# Fitting a nanobody to the EIIB subunit of a PTS transporter

An arginine sits on a loop of our target, the PTS transporter subunit EIIB from Agathobaculum. Its side chain offers both a charged tip to pair with and a long stem to lean on, and the starting nanobody meets it with a salt bridge as well as packing.

Target sequence: MQLSEAGVAGCAAAMLAAVGGRDNVLSIGSCMTRLRLCLRDSAAVDEAGLRAAGAAGVLRRADGEVHVVIGAGVHRLAREMEKLVQ

Starting nanobody: EVQLVESGGGLVQAGGSLRLFCAASGFTFSSYLMAWLRQAPGKRREWVADISPDGRILYADSVKDRFTISRDNAKNTVSLQMNSLKPEDTAIYFCARFSYLYDDDDDEDGTGSNYWGQGTQVTVSS

Predicted structure:
Amino acid sequence: MQLSEAGVAGCAAAMLAAVGGRDNVLSIGSCMTRLRLCLRDSAAVDEAGLRAAGAAGVLRRADGEVHVVIGAGVHRLAREMEKLVQ
Amino acid sequence: EVQLVESGGGLVQAGGSLRLFCAASGFTFSSYLMAWLRQAPGKRREWVADISPDGRILYADSVKDRFTISRDNAKNTVSLQMNSLKPEDTAIYFCARFSYLYDDDDDEDGTGSNYWGQGTQVTVSS
């Protein structure tokens, strides 16, 4: 996924909303092509909203992490999301 | 090196109480959000409660009013008082340290990484 800075910021806001908002997020990371999220309530994840925001897939892990498949640009996306949660 | 060591688990009858402790070392404890998570057999690990560096506390709905999280920054400990225990509270309980960080494929110094202890078993019999 190649995104302009303005597009990445909009994408980050949409993804944050789709995972339950800033108060639902414990941590935001990225690895290779995936966002790695630790969330308070993983049931709040709106998978359709994530796909509409540009995710290729959503993986729910046994260790409680939620992985969102993004592709290229995931590190920049994670950084933009981190700015929104602080 | 960062270490989180949980203790205080055990077998208890429904309606009973337990207090869990987490001893932390290897980092500036007072600067981090600390949390308790739990994992029941066959289920995903789930968040239970957290306490921020400035003392703000949140609980999962399933434990609200029964569990109390606290921290002691002088002793580098996090505690979880669990009252009115139910069989569904049976799980391995993990102490966790969280930080918000932008990450790449390698965490070069580990400063912004999330950490979990090895866990302590809580078993609530009916």
């Amino acid at each position: 996924m190649q995104l302009s800075e303005a597009g990445v910021a909009g994408c980050a806001a949409a993804m944050l909303a789709a995972v339950g908002g800033r108060d639902n997020v414990l941590s935001i990371g990225s690895c290779m092509t995936r966002l790695r999220l630790c969330l308070r309530d993983s049931a709040a994840v709106d998978e359709a909203g994530l796909r509409a925001a540009g995710a290729a897939g959503v993986l729910r892990r046994a260790d409680g992490e939620v992985h969102v498949v993004i592709g290229a640009g995931v590190h920049r996306l994670a950084r933009e999301m981190e700015k929104l949660v602080q | 090196e960062v270490q989180l060591v949980e203790s205080g688990g055990g077998l208890v009858q429904a309606g009973g109480s337990l207090r869990l402790f987490c001893a932390a070392s290897g980092f500036t404890f007072s600067s981090y959000l600390m949390a308790w998570l739990r994992q029941a057999p066959g289920k995903r690990r789930e968040w239970v409660a957290d306490i921020s560096p400035d003392g703000r506390i949140l609980y999962a709905d399933s434990v609200k009013d029964r569990f109390t999280i606290s921290r002691d920054n002088a002793k580098n400990t996090v505690s979880l008082q669990m009252n009115s225990l139910k069989p569904e509270d049976t799980a391995i309980y993990f102490c966790a340290r969280f930080s918000y960080l932008y990450d790449d494929d390698d965490d070069e110094d580990g400063t912004g990484s999330n950490y979990w202890g090895q866990g302590t078993q809580v078993t609530v019999s009916s």

That arginine is target R40, which pairs with nanobody D50 and rests against W47 and L58. The nanobody's framework also meets target R60 through D63, while its third binding loop, CDR3, reaches target residues including L26, C31, H75 and V85. Numbering runs sequentially along each chain rather than following an antibody scheme.

Each step makes one or two substitutions in the reference, meaning the best design so far. All structures and outcomes here are computed predictions, and none has been checked at the bench.

## 1. Y100M and L101F

In CDR3, Y100 rests on target V85, and L101 only grazes target I28 and E82. With methionine and phenylalanine in their places, predicted binding is stronger, and this design becomes the reference.

M100 packs against target V25, L26 and V85 and makes a backbone hydrogen bond with I28, while F101 lies against I28, E82, V85 and Q86. Nearby, binder S99 and D104 gain backbone hydrogen bonds to target S27 and S30. A better hydrophobic fit probably settles the loop along the target's strand, though neither substitution can take the credit alone.

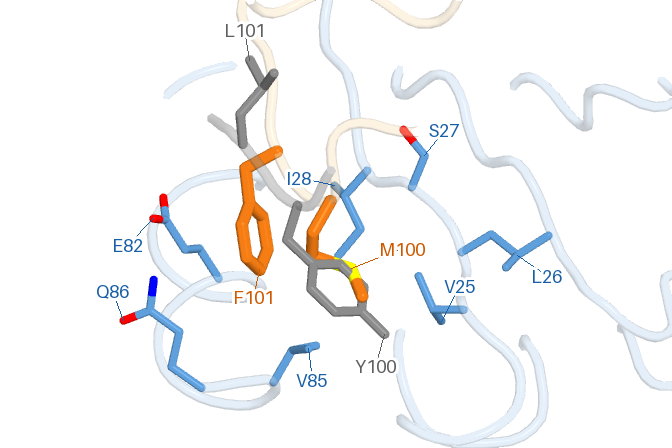
Y100M and L101F, with old side chains in gray, new ones in orange, and target residues including L26, I28, E82 and V85 in blue. Here and below, any dashes link polar atoms that lie close in one sampled model; the description keeps to bonds found in a majority of the models.

## 2. L33N and F101Q

L33, in CDR1, lightly touches target L26 and R40, and F101 covers the patch around target I28 and V85. Turning both into polar amides is expected to hurt badly.

N33 has no steady partner, Q101 just brushes target E82, and the backbone bonds from binder positions 99, 100 and 102 to target S27 and I28 disappear. Losing the ring is the likelier cause, but L33N may contribute.

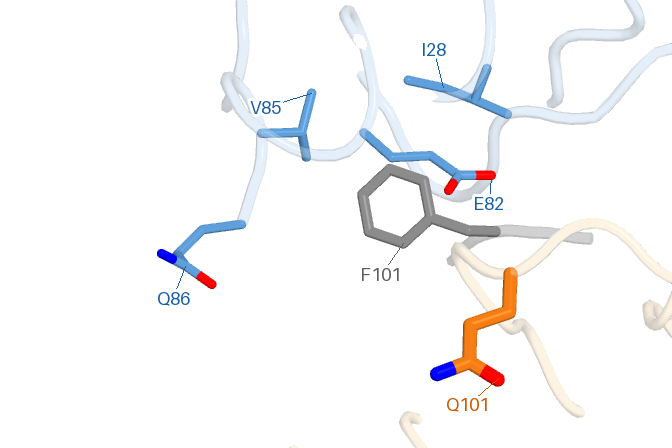
F101Q beside target I28, E82, V85 and Q86.

## 3. F101K

Lysine replaces F101, whose ring lies against target I28, V85, Q86 and the acidic E82. The variant is predicted to bind more weakly.

K101 forms no salt bridge with E82 and only skims the patch. Binder Y102 picks up target R79 and E82, while backbone bonds to S27 and I28 are lost. A complementary charge appears to be a poor trade for the ring's packing.

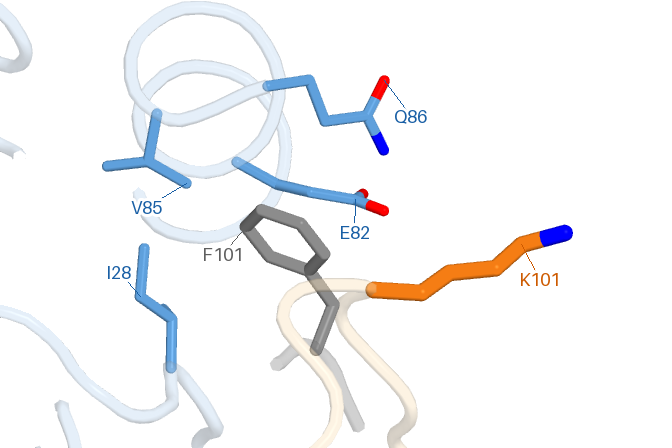
F101K with target I28, E82, V85 and Q86.

## 4. F101W

F101, which spans target I28 and the helix carrying E82 and V85, becomes the larger aromatic tryptophan. Predicted binding is much weaker.

W101 keeps only E82, and even framework Q39 loses its hydrogen bond to target A62. Aromatic character alone seems insufficient: the double ring may be too bulky to sit where phenylalanine does.

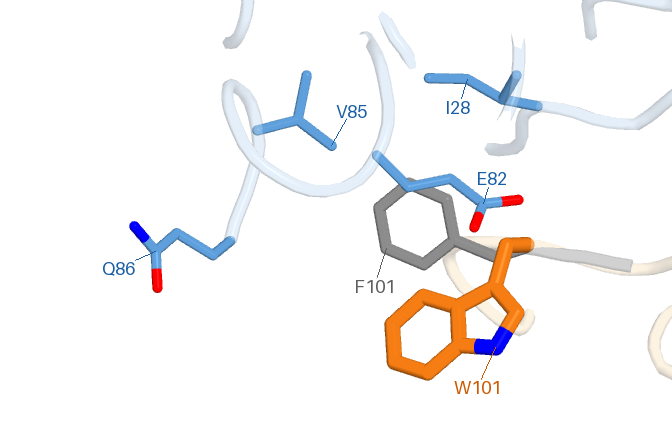
F101W and the target patch of I28, E82, V85 and Q86.

## 5. S99F and Y102I

These CDR3 positions follow the target's strand. S99 makes a backbone hydrogen bond to S27, and Y102 pairs its backbone with I28 and S30 while packing against I28 and G29. Together, the substitutions are expected to hurt.

F99 hardly meets S27. I102 packs against S27 and keeps the backbone bond to I28, but binder F101 slips off I28. The new shapes may distort the loop, though their separate effects are unknown.

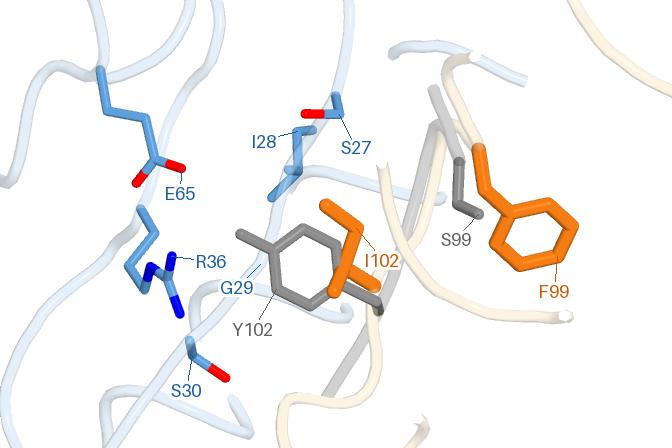
S99F and Y102I alongside target S27 through S30, R36 and E65.

## 6. F98N and D105S

Within CDR3, F98 sits against target L26 and C38, and D105 touches and hydrogen-bonds to target H75. With asparagine and serine there, the nanobody is predicted to bind far more weakly.

No reliable bound arrangement emerges, so there are no new contacts to read. Removing a ring from a hydrophobic surface is a plausible cause, but this pair does not isolate it.

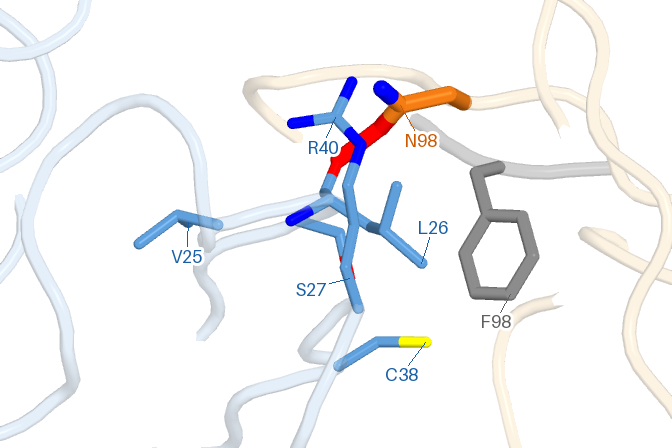
F98N with target V25, L26, S27, C38 and R40.

## 7. Y102D

Aspartate replaces Y102, which lies along target I28, G29 and S30. Predicted binding is weaker.

D102 keeps the backbone bond to I28 and gains a salt bridge with target R36, but gives up the packing against I28 and G29. Neighboring backbone bonds to target S27 and S30 also go. The new ion pair apparently cannot repay a looser fit along the strand.

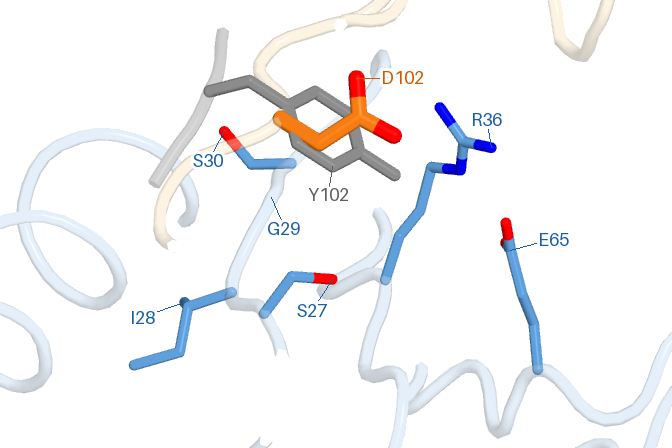
Y102D near target S27 through S30, R36 and E65.

## 8. D50E and F101D

D50, the CDR2 partner of target R40, grows by one carbon, and F101 trades its ring on the I28 and V85 patch for a carboxylate. The combination is expected to hurt severely.

The complex cannot be placed with confidence. Putting a negative charge beside target E82 while stripping away hydrophobic packing looks unfavorable, and the longer E50 could also disturb the salt bridge.

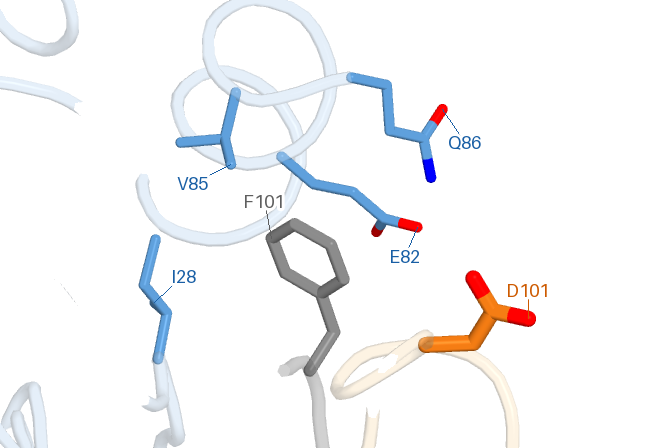
F101D laid onto the earlier design's pose, with target I28, E82, V85 and Q86.

## 9. M100S

M100 packs against target V25, L26 and V85 and bonds to the backbone of I28. Shortened to serine, it gives a design predicted to bind more weakly.

S100 retains the backbone bond but none of the packing, and binder F101 shifts from target V85 toward A78 and R79. This suggests that methionine both covers hydrophobic surface and keeps its neighbor in place.

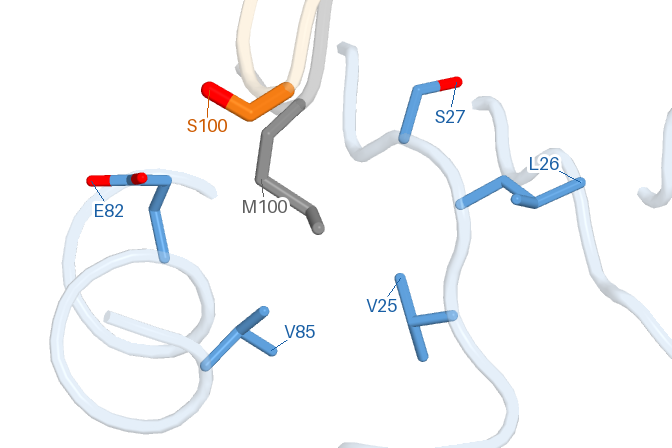
M100S among target V25, L26, S27, E82 and V85.

## 10. F101S

Small, polar serine takes the place of F101 against target I28, E82, V85 and Q86. The substitution is expected to hurt.

S101 touches only E82, and binder Y102 loses its hold on target I28. Serine is probably too short to span the patch.

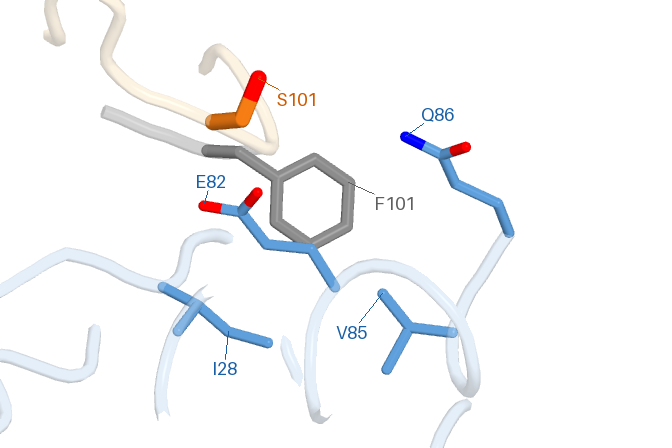
F101S next to target I28, E82, V85 and Q86.

## 11. D103N

In the reference, CDR3 residue D103 makes only glancing contact with target S30 and H75. Swapping its carboxylate for an amide is expected to help, and N103 joins M100 and F101 in the new reference.

N103 both packs against H75 and hydrogen-bonds to it. Asparagine is about the size of aspartate but is neutral and can donate hydrogen bonds as well as accept them, which may suit this histidine better.

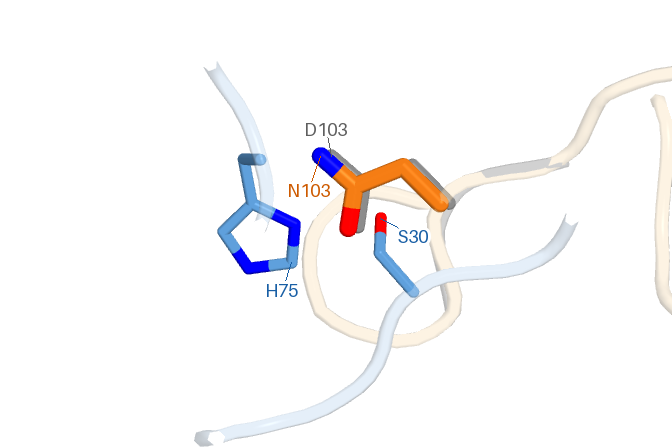
D103N with target S30 and H75.

## 12. D105K

D105 packs against target C31 and H75 and hydrogen-bonds to H75 and the backbone of M32. Reversing its charge with lysine leaves predicted binding about the same, so the reference keeps aspartate.

K105 finds no lasting contact, but binder D104 takes over the bond to M32 while giving up its salt bridge with target R36. That handover may compensate in part, though the contacts do not fully explain the tolerance.

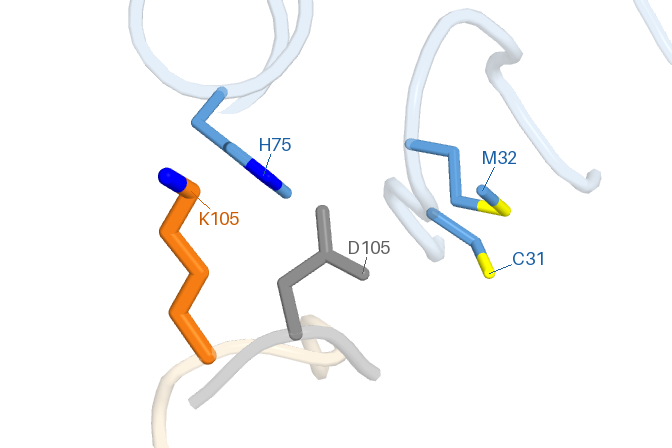
D105K beside target C31, M32 and H75.

## 13. L58W

In CDR2, L58 leans on target R40. With tryptophan here, predicted binding is far weaker.

There is no trustworthy model of the complex to inspect. One possibility is crowding, since binder W47 and D50 also gather around R40 and may leave little room for an indole ring.

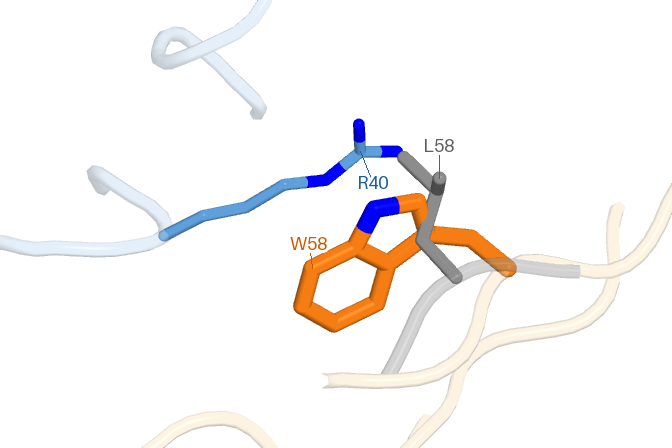
L58W and target R40.

## 14. L58I

The same leucine against target R40 now becomes its isomer, isoleucine. The variant is predicted to bind about as tightly as the reference, which retains L58.

I58 still rests on R40. Read alongside the tryptophan result, this suggests that size matters more here than where the side chain branches.

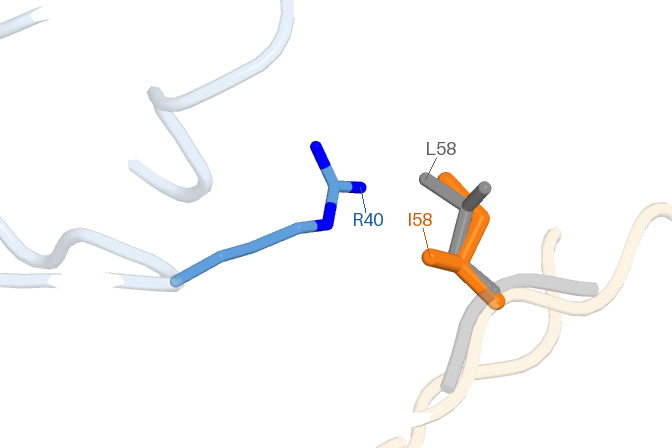
L58I and target R40.

## 15. Y102Q

Glutamine replaces Y102, which packs against target I28 and G29 and pairs with the backbone of I28 and S30. Predicted binding is essentially unchanged, and tyrosine stays.

Q102 preserves the packing and the I28 bond and adds a hydrogen bond to target S27, although the loop loses backbone pairing with S30. Unlike the shorter, charged aspartate, glutamine still covers I28 and G29, which may be why the ring is dispensable.

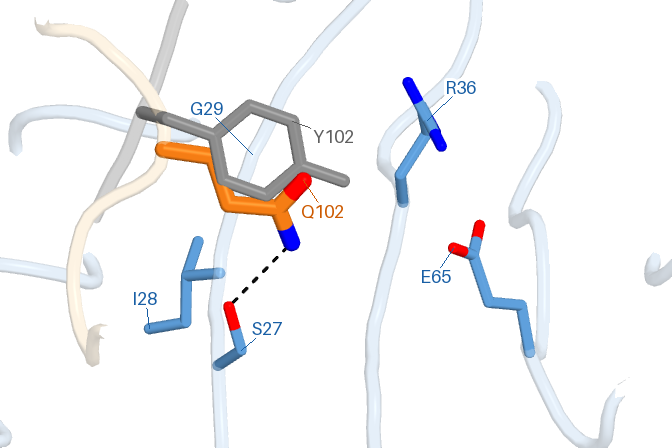
Y102Q with target S27, I28, G29, R36 and E65.

## 16. D104L

CDR3 residue D104 pairs with the backbone of target S30, touches C31 and forms a salt bridge with R36. With leucine instead, the nanobody is predicted to bind more tightly, and the substitution is carried into the reference.

L104 keeps the S30 bond and packs against both C31 and R36, while binder L33 settles against target L26. Charged groups pay a price for shedding water, so nonpolar packing on the cysteine and arginine may be worth more than the ion pair.

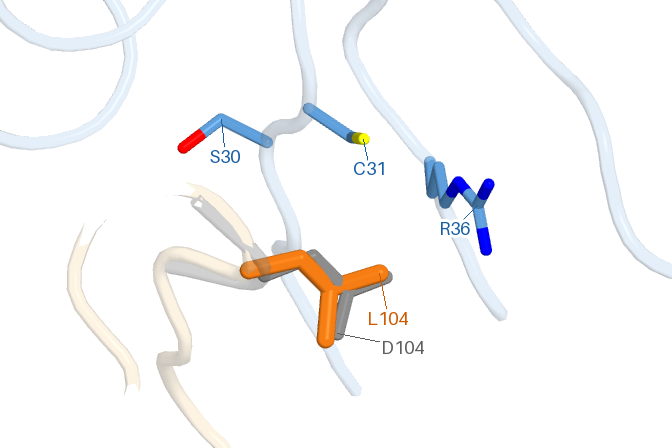
D104L beside target S30, C31 and R36.

## 17. F101S

Serine again replaces F101 on target I28, E82, V85 and Q86, this time with N103 and L104 present. Predicted binding is weaker.

S101 touches and hydrogen-bonds to E82 but leaves the rest of the patch, and binder L33 loses target L26. The loop's backbone bonds survive here, which suggests that the ring's packing matters in its own right.

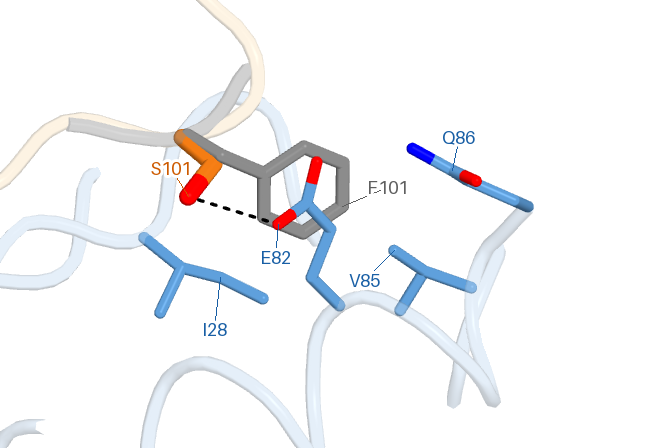
F101S with target I28, E82, V85 and Q86.

## 18. S99Y and L104D

S99, with its backbone bond to target S27, becomes tyrosine, and L104, against target S30, C31 and R36, reverts to aspartate. The pair is expected to hurt a great deal.

D104 restores the R36 salt bridge, Y99 scarcely touches S27, and framework R44 and R45 lose their contacts with target A62. Undoing step 16 probably explains part of the drop, and a bulky ring at position 99 may add to it.

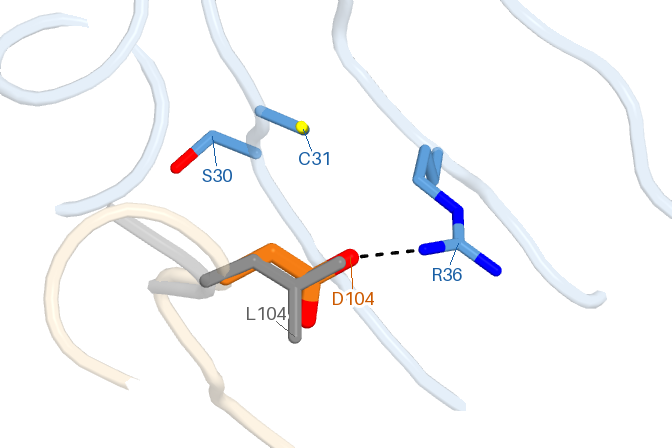
L104D with target S30, C31 and R36.

## What this target wants from a binder

The best design overall is the reference from step 16, carrying Y100M, L101F, D103N and D104L. Its interface is modelled with confidence, and its predicted binding is much stronger than that of the starting nanobody.

Final sequence: EVQLVESGGGLVQAGGSLRLFCAASGFTFSSYLMAWLRQAPGKRREWVADISPDGRILYADSVKDRFTISRDNAKNTVSLQMNSLKPEDTAIYFCARFSMFYNLDDDEDGTGSNYWGQGTQVTVSS

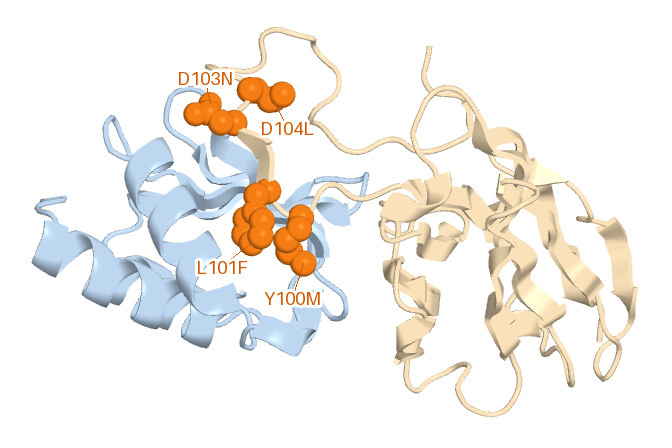
The whole final complex, with the target in pale blue, the binder in pale orange and the side chains that differ from the start as orange spheres.

The predictions favor a CDR3 whose backbone pairs with the target strand from S27 to S30, supported by well-sized hydrophobic side chains. That means methionine at 100 against target L26 and V85, phenylalanine at 101 across I28, E82, V85 and Q86, and leucine at 104 against C31 and R36. A neutral amide at 103 suits target H75. Position 102 accepts tyrosine or glutamine, and 105 tolerates a charge reversal.

Around target R40, the favored design keeps W47, the acidic D50 and a medium aliphatic residue at 58. It also keeps F98 on target L26 and C38, a small serine at 99, and framework contacts around target A62. The case for these is less direct except at 58, since positions 50, 98 and 99 change only in pairs and the framework is never varied.

The predictions argue against tryptophan at 58 or 101, serine at 100, polar or charged residues at 101, aspartate at 102 and, more tentatively, aromatic rings at 99. They also discourage trading packing for a salt bridge with target R36: at both 102 and 104, the uncharged side chain that packs is predicted to bind more tightly than aspartate.